Interviewer: The starting design is an 89-residue minibinder against the Activator of Hsp90 ATPase homologue 1/2-like C-terminal domain-containing protein from Pontibacter.

The target sequence: MSDKNLFEVEVNYTYTGNPEVVYSAWLNEQLARQWFAPGLGETEPVEIAAEVGGRFCIVQVRDGQPVSHHGEYLTLDQPYLISFTWAMDDMEDVDTVTIHIKPAGGGSAVRLVHQMDETWKDYADRTREAWLGMMQQMDELISR

The starting binder: SSKAVKELLKELKKILKVLQKVADGTGTFKEVKKARKRQKKLEKKFPNGSKSSRELLKAFVKVVVAAVMAFVWGGDDIKKKVEKLAKLL

Backbone model:
């Protein structure tokens, strides 16, 4: 039985795009350069190998300091489910993010769950707001 | 008092030195990442210490995490947190 010192942040967002469009936007390198961490710093090269066991890496430069955000895709059930690990640089802290996508009228209802060690619980609100900002930017990019 | 407590304090002082550099604006993210790794090793090595040792380690964990977040998200000034932490030693 695993040790459960985990904490979850949940973000709900309704996109204007259908599930296929939303699913693709999460995994698209060119879009990710634009929706990842808007206003927090320059986004360096984005690399995404969108397959189970594939990896992604997004480097954000903040105040001259690059921070790589990287992970491994655990589940890719197009267009309804994306899950991946999430870590920064060479730090041992590894989180899990799960994105549930379902139809909502002509658009999509998305529930994002970010699971992290409880030592980070004081940053739950900042984590939620960061995801919300990225999801809002993504929605702008896929909308006309 | 014990050898284990002396070892814990020695390691925590190394972490504090990094945190003080971050508070003074001279610390680097590389140093903070190293401090986080050191702190996690202490948690594994010292899991069943006295109540005071466990509370001291928990206090360090919170400030190390704050230092990481200062580099990742920006905006946080950890100086007062580091000053409070130094008083515990």
């Amino acid at each position: 039985m695993s040790d459960k010192n985990l904490f979850e942040v949940e973000v709900n967002y309704t996109y204007t795009g259908n599930p296929e469009v939303v699913y693709s936007a999460w995994l698209n390198e060119q879009l990710a350069r634009q929706w990842f961490a808007p206003g927090l710093g320059e986004t360096e090269p984005v690399e995404i190998a969108a397959e189970v066991g594939g990896r992604f890496c997004i480097v954000q430069v903040r105040d001259g300091q690059p921070v790589s955000h990287h992970g491994e895709y655990l589940t890719l059930d197009q267009p309804y489910l994306i899950s991946f690990t999430w870590a920064m640089d060479d730090m041992e802290d590894v989180d899990t993010v799960t994105i549930h996508i379902k139809p909502a009228g002509g658009g999509s209802a998305v529930r994002l769950v970010h699971q992290m060690d409880e030592t980070w619980k004081d940053y739950a609100d900042r984590t939620r707001e960061a995801w919300l900002g990225m999801m809002q930017q993504m929605d702008e990019l896929i909308s006309r | 008092s014990s050898k284990a407590v002396k070892e814990l304090l020695k390691e925590l002082k190394k972490i504090l030195k990094v945190l003080q550099k971050v508070a003074d604006g001279t610390g680097t993210f590389k140093e903070v990442k190293k401090a986080r790794k050191r702190q996690k090793k202490l948690e594994k090595k010292f899991p069943n210490g006295s109540k005071s040792s466990r509370e001291l380690l928990k206090a360090f964990v919170k400030v190390v995490v704050a230092a990481v977040m200062a580099f990742v998200w920006g905006g946080d000034d950890i100086k007062k947190k580091v000053e409070k932490l130094a008083k515990l030693l």

How does the binder sit?

Designer: Every structure and binding outcome here comes from computation, and none is measured. Two binder helices make most of the contacts. On helix 2, Phe29 rests against target Val67, while Lys33, Arg36, Lys37 and Lys40 form salt bridges with an acidic target loop carrying Asp89, Asp90 and Asp93. Helix 3 presents a hydrophobic face: Val61, Val65, Val68, Met69 and Val72 together cover target Met88, Met91, Thr119, Trp120 and Tyr123, and binder Trp73 meets target Arg126 and Ala130. This is the reference, on which changes are made until a design scores above it and takes its place.

Interviewer: Binder Val61 lies against target Thr119. What does Val61→Arg do?

Designer: Predicted binding is reduced. Arginine still touches Thr119, and the binder even gains polar contacts elsewhere, so the contacts do not explain the decline.

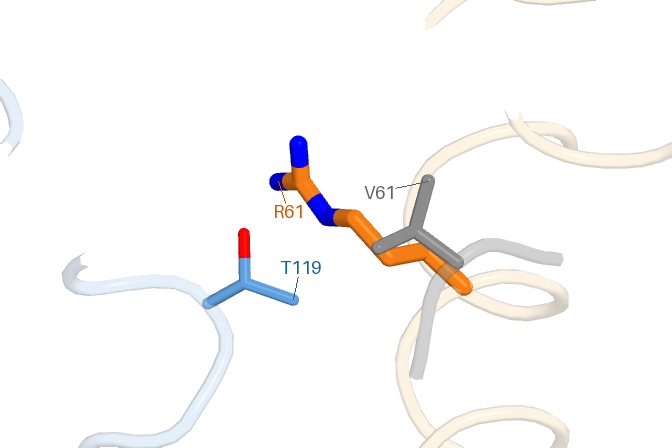
Val61→Arg beside target Thr119, with the old side chain gray, the new one orange and the target's residues blue. Only one of the repeated predictions is pictured each time, with dashes for its possible hydrogen bonds; some don't hold up in repeat predictions, and the text doesn't count them.

Interviewer: One helical turn along, binder Val65 contacts target Trp120 and Tyr123. What about Val65→Leu?

Designer: Predicted binding is essentially unchanged, and valine stays. Leucine keeps Trp120 and trades Tyr123 for target Thr119, which suggests that one hydrophobic fit serves about as well as the other.

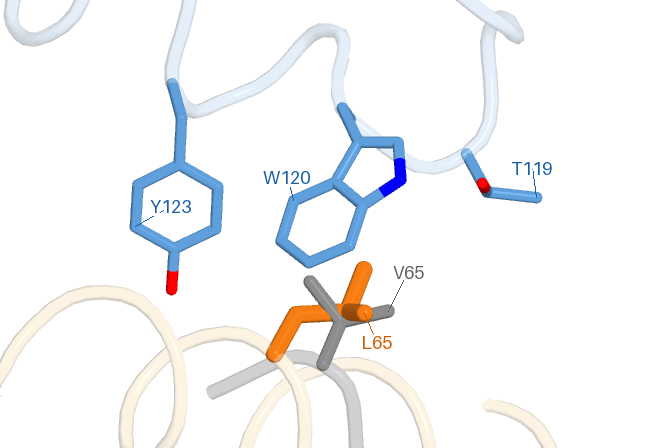
Val65→Leu with target Thr119, Trp120 and Tyr123.

Interviewer: Binder Lys40 pairs with target Asp93, and Ala66, on helix 3, grazes target Tyr123. How does Lys40→Pro/Ala66→Leu fare?

Designer: It scores below the reference. Leu66 settles against Tyr123, but Pro40 has no lasting target contact. Losing a salt bridge and putting proline in a helix could both cost something, though neither change is seen alone.

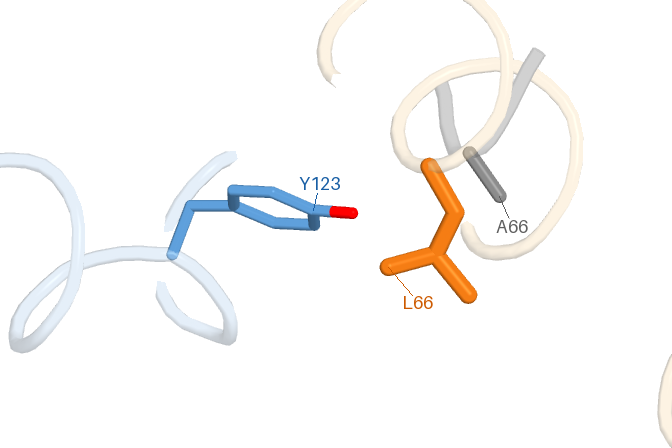
Ala66→Leu beside target Tyr123.

Interviewer: Take Val65→Tyr/Asp76→Pro. The valine meets target Trp120 and Tyr123, and Asp76, in a binder loop, forms a salt bridge with target Arg126.

Designer: The calculation strongly disfavors it. The binder cannot be placed reliably, so there are no new contacts to interpret. Tyrosine may be too bulky, or proline may distort the loop.

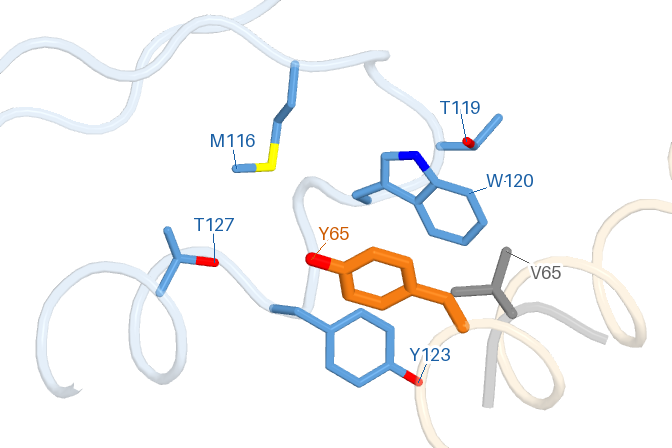
Val65→Tyr with target Thr119, Trp120 and Tyr123 among the residues shown.

Interviewer: And Val65→Ser, facing those same two aromatic rings?

Designer: Predicted affinity decreases. Serine touches only target Trp120. Leucine also gives up Tyr123 without a penalty, so the likelier problem is that a small polar side chain buries too little hydrophobic surface.

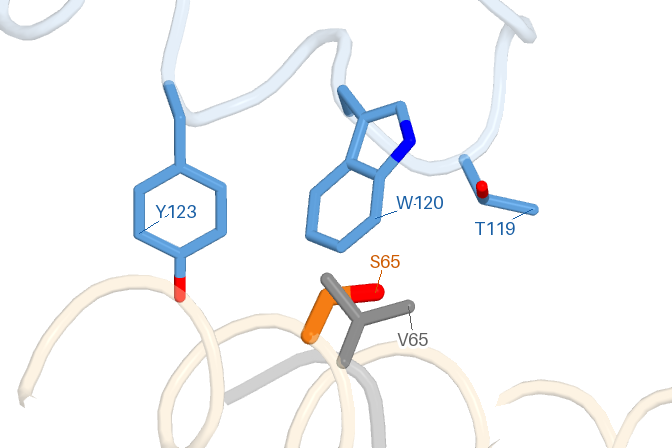
Val65→Ser with target Thr119, Trp120 and Tyr123.

Interviewer: Binder Ala66 only brushes target Tyr123, as the binder's loop residue Gly74 does target Arg62 and Arg126. What comes of Ala66→Tyr/Gly74→Glu?

Designer: The modelled interface deteriorates. Tyr66 contacts Tyr123 and hydrogen-bonds to target Asp122, but Glu74 hardly reaches Arg62, and binder Lys37 loses its salt bridge. The loop may need glycine's flexibility, although either change could be responsible.

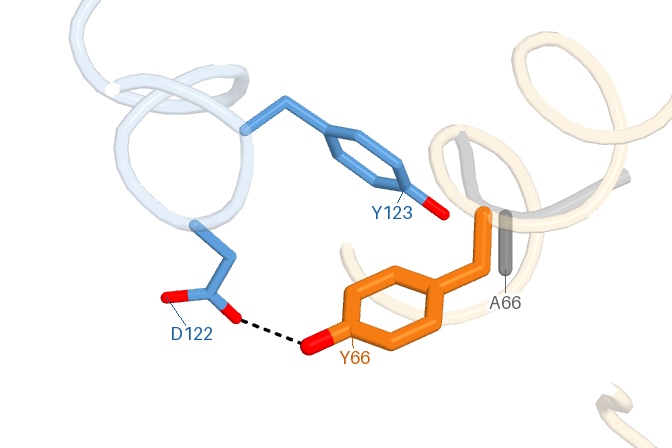
Ala66→Tyr with target Asp122 and Tyr123.

Interviewer: Binder Phe29 leans on target Val67. What happens with Phe29→Tyr?

Designer: It is disfavored by the calculation. Tyrosine keeps Val67, adds target Gln65 and hydrogen-bonds to target Asp89, so the contacts offer no clear reason. An extra hydrogen bond does not guarantee a gain.

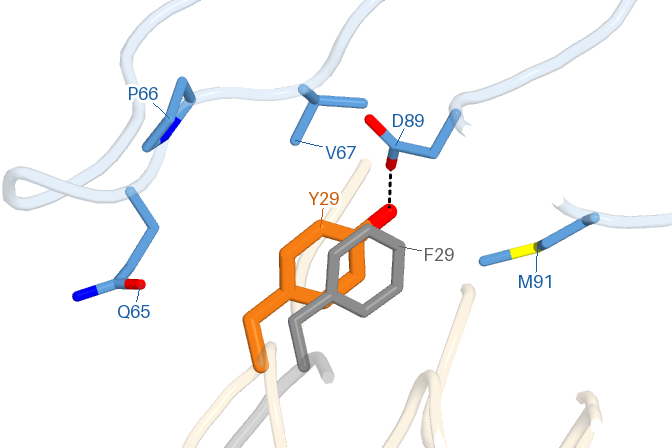
Phe29→Tyr with target Gln65, Pro66, Val67, Asp89 and Met91.

Interviewer: Binder Arg36 forms a salt bridge with target Asp93. What about Arg36→Ala?

Designer: Predicted binding is reduced, and the binder's placement becomes uncertain. That suggests a long polar side chain here helps locate helix 2 against the acidic loop.

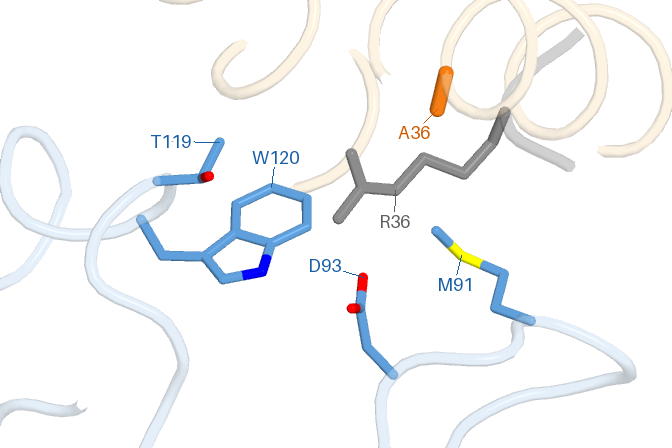
Arg36→Ala with target Met91, Asp93, Thr119 and Trp120.

Interviewer: Consider Phe29→Glu/Met69→His. The phenylalanine touches target Val67, and the methionine lies across target Trp120 and Tyr123.

Designer: It scores about level with the reference and is not kept. Glu29 retains Val67 and hydrogen-bonds to target Ser68, while His69 meets target Tyr123 and Arg126. Binder Lys33 and Lys37 lose their salt bridges to target Asp90, so gains and losses may cancel.

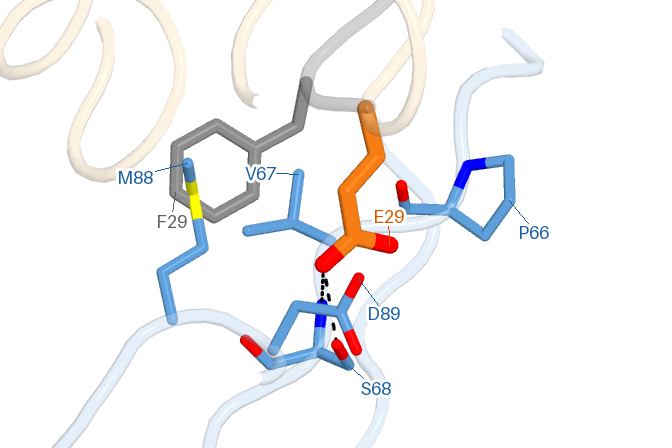
Phe29→Glu near target Val67, Ser68 and Asp89, with the old binder laid onto the new pose.

Interviewer: How about Phe29→Trp/Val68→Ile? Again Phe29 starts on target Val67, while binder Val68 contacts target Met91 and Trp120.

Designer: Predicted affinity increases, and this becomes the reference. Trp29 spans target Gln65, Val67 and Met91 and hydrogen-bonds to Asp89, while Ile68 sits against Trp120. The broad indole plausibly bridges the target's strand and acidic loop, but this design alone cannot divide the credit.

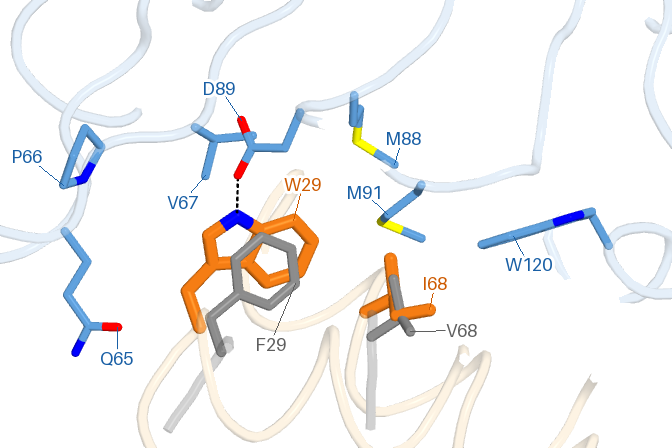
Phe29→Trp/Val68→Ile near target Gln65, Val67, Asp89, Met91 and Trp120.

Interviewer: Binder Lys33 now touches target Met91 and pairs with Asp89, while binder Asp76 pairs with target Arg126. What does Lys33→Phe/Asp76→Glu do?

Designer: Predicted binding is about the same, so the reference stands. Phe33 lies against target Val67, Asp89 and Met91, and Glu76 only skims target Tyr123 and Arg126. New nonpolar contact may offset the lost salt bridges.

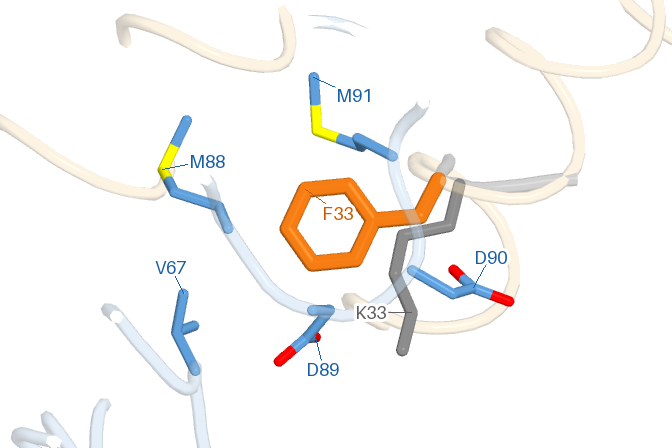
Lys33→Phe with target Val67, Met88, Asp89, Asp90 and Met91.

Interviewer: Binder Trp29 reaches target Gln65, Val67, Asp89 and Met91, and binder Val65 still meets target Trp120 and Tyr123. What of Trp29→Phe/Val65→Ile?

Designer: It scores below the reference. Ile65 keeps both rings and adds target Thr119, whereas Phe29 loses Met91 and the hydrogen bond to Asp89. That points toward position 29, without clearing the isoleucine.

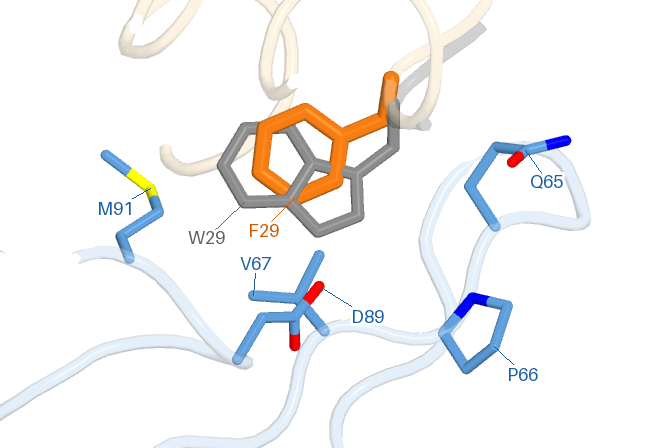
Trp29→Phe with target Gln65, Pro66, Val67, Asp89 and Met91.

Interviewer: And Trp29→Met alone, starting from those same contacts?

Designer: Predicted affinity decreases. Methionine makes only glancing contact with target Gln65, Asp89 and Met91. Hydrophobic character alone seems insufficient to replace tryptophan's broad, rigid ring.

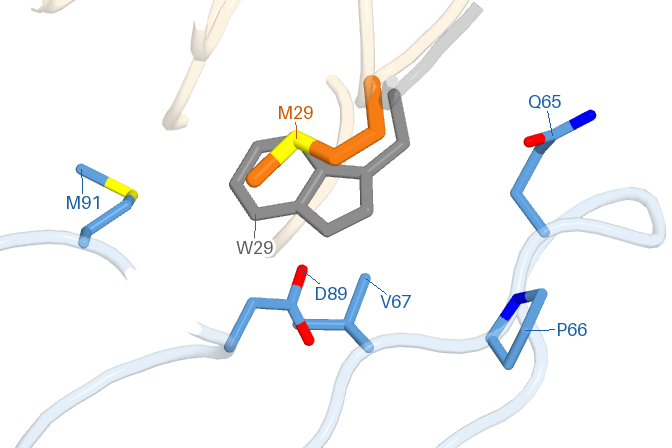
Trp29→Met with target Gln65, Pro66, Val67, Asp89 and Met91.

Interviewer: Binder Arg36 still pairs with target Asp93, and binder Ala66 scarcely reaches target Tyr123. How does Arg36→Tyr/Ala66→Asn fare?

Designer: The modelled interface improves, and both changes carry forward. Tyr36 rests against target Met91 and Asp93, hydrogen-bonding to the Asp93 side chain and the backbone of Glu92 and Asp93. Asn66 makes fuller contact with Tyr123. Tyrosine's ring and hydroxyl appear to suit a loop with both nonpolar and polar surfaces, though the gain belongs to the pair.

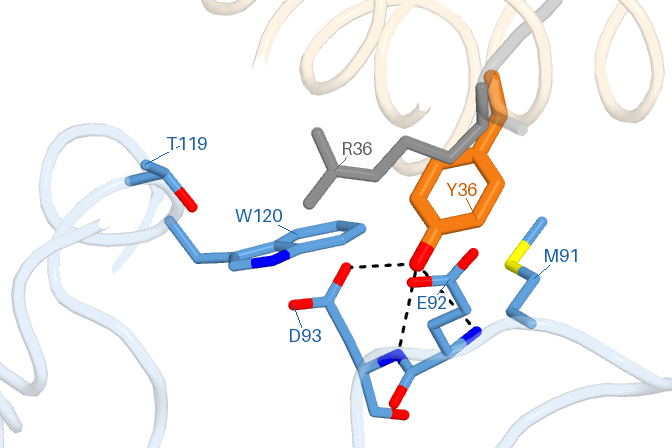
Arg36→Tyr with target Met91, Glu92, Asp93, Thr119 and Trp120.

Interviewer: Ile78, on binder helix 4, has no persistent contact with the target. What about Ile78→Pro?

Designer: It is favored by the calculation and becomes the reference. Proline makes no persistent contact either. Elsewhere, binder Val72 gains target Val67, and binder Lys81 hydrogen-bonds to target Tyr123 as binder Lys62 lets go of it. The effect is presumably indirect, perhaps through how helix 4 sits after the loop.

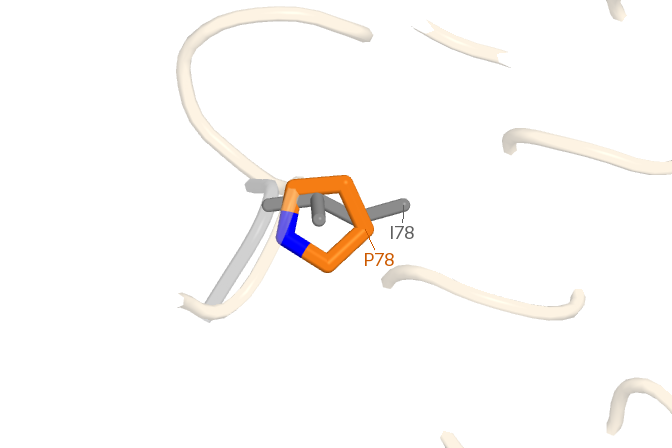
Ile78→Pro, with no target residue close enough to be drawn.

Interviewer: Binder Tyr36 engages target Met91, Glu92 and Asp93. What does Tyr36→Leu do?

Designer: Predicted binding is greatly reduced. The binder shifts, bringing Leu36 against target Trp120 and Tyr123 and moving binder Trp29 off target Gln65 and Val67. Leucine's side chain cannot hydrogen-bond to the acidic loop, which probably removes an anchor.

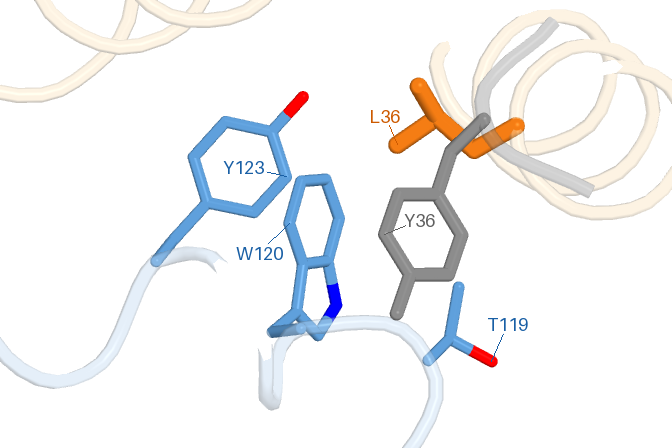
Tyr36→Leu with target Thr119, Trp120 and Tyr123, the old binder laid onto the new pose.

Interviewer: Binder Lys33 has a salt bridge to target Asp89. What happens with Lys33→Asp?

Designer: The modelled interface deteriorates. Aspartate touches target Met91 but sits near the negative charges of Asp89 and Asp90, and binder Tyr36 loses its hydrogen bonds to the loop's backbone. Since phenylalanine is tolerated here in a paired change, repulsion seems a likelier cause than the missing salt bridge.

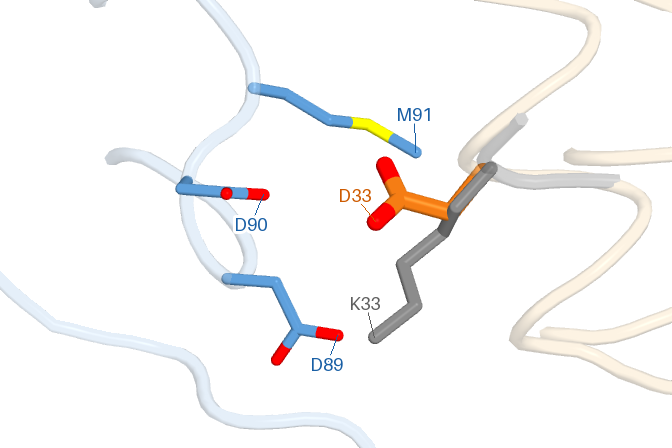
Lys33→Asp with target Asp89, Asp90 and Met91.

Interviewer: Take Tyr36→Lys/Trp73→Tyr. Tyr36 contacts the acidic loop, and Trp73 now sits among target Ala37, His69, Trp86, Arg126, Ala130 and Met134.

Designer: It scores far below the reference. Lys36 offers just a salt bridge to target Asp93, and Tyr73 only brushes target Leu40, Arg62, His69 and Ala130. Two anchors appear to loosen at once, and their shares of the loss are unknown.

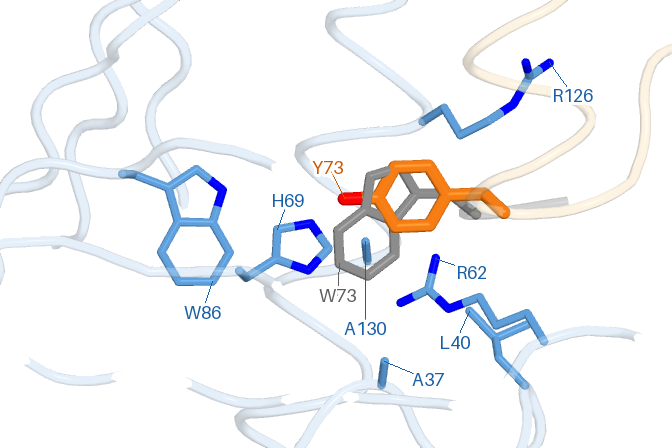
Trp73→Tyr with target Ala37, Leu40, Arg62, His69, Trp86, Arg126 and Ala130.

Interviewer: Binder Lys37 has a salt bridge to target Asp90. What happens with Lys37→Glu?

Designer: Predicted binding is essentially unchanged, and lysine stays. Glutamate lies near Asp90 despite their like charges, so the contacts do not account for the tolerance. Perhaps water screens this pair.

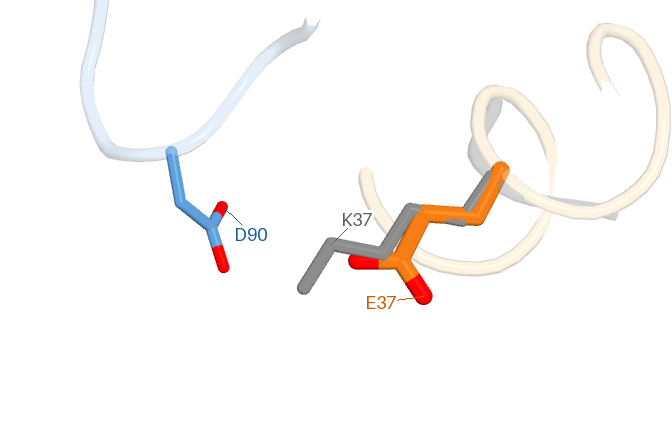
Lys37→Glu beside target Asp90.

Interviewer: Which design is best overall?

Designer: The one carrying Phe29→Trp/Arg36→Tyr/Ala66→Asn/Val68→Ile/Ile78→Pro. It scores far above the start, and its interface is predicted with confidence.

Its sequence: SSKAVKELLKELKKILKVLQKVADGTGTWKEVKKAYKRQKKLEKKFPNGSKSSRELLKAFVKVVVNAIMAFVWGGDDPKKKVEKLAKLL

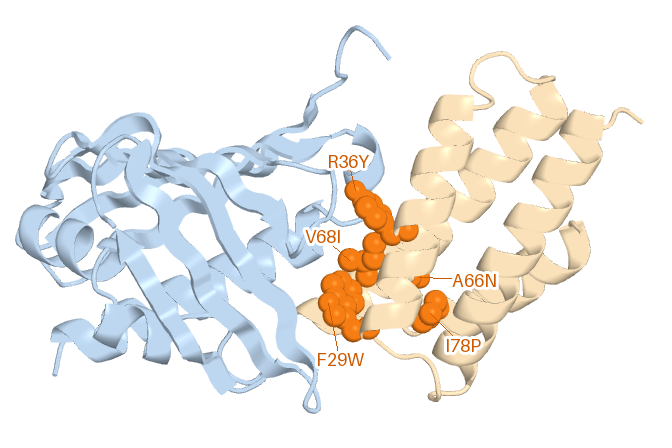
The whole final complex, target pale blue and binder pale orange, with side chains that differ from the start as orange spheres.

Interviewer: So what does this target want from a binder?

Designer: On binder helix 2, the predictions favor aromatic side chains that also hydrogen-bond: tryptophan at 29, reaching from target Val67 to Asp89 and Met91, and tyrosine at 36, holding target Met91 through Asp93. Binder lysines at 33, 37, 40 and 44 complement that acidic loop, though unequally, since a negative charge is disfavored at 33 and tolerated at 37.

On helix 3, they favor a hydrophobic face over target Trp120 and Tyr123, with valine or leucine at 65 alongside Ile68 and Met69. Binder Asn66 adds contact with Tyr123, and binder Trp73 nestles by target Trp86 and Met134, although the evidence for 66, 68, 69 and 73 comes only from paired changes. Proline is favored at 78, off the interface, while the designs containing it at 40 or 76 score lower.

The predictions argue against alanine or leucine at 36, trading Trp29 for methionine, serine at 65 and arginine at 61, and they suggest caution with tyrosine at 65 or 73.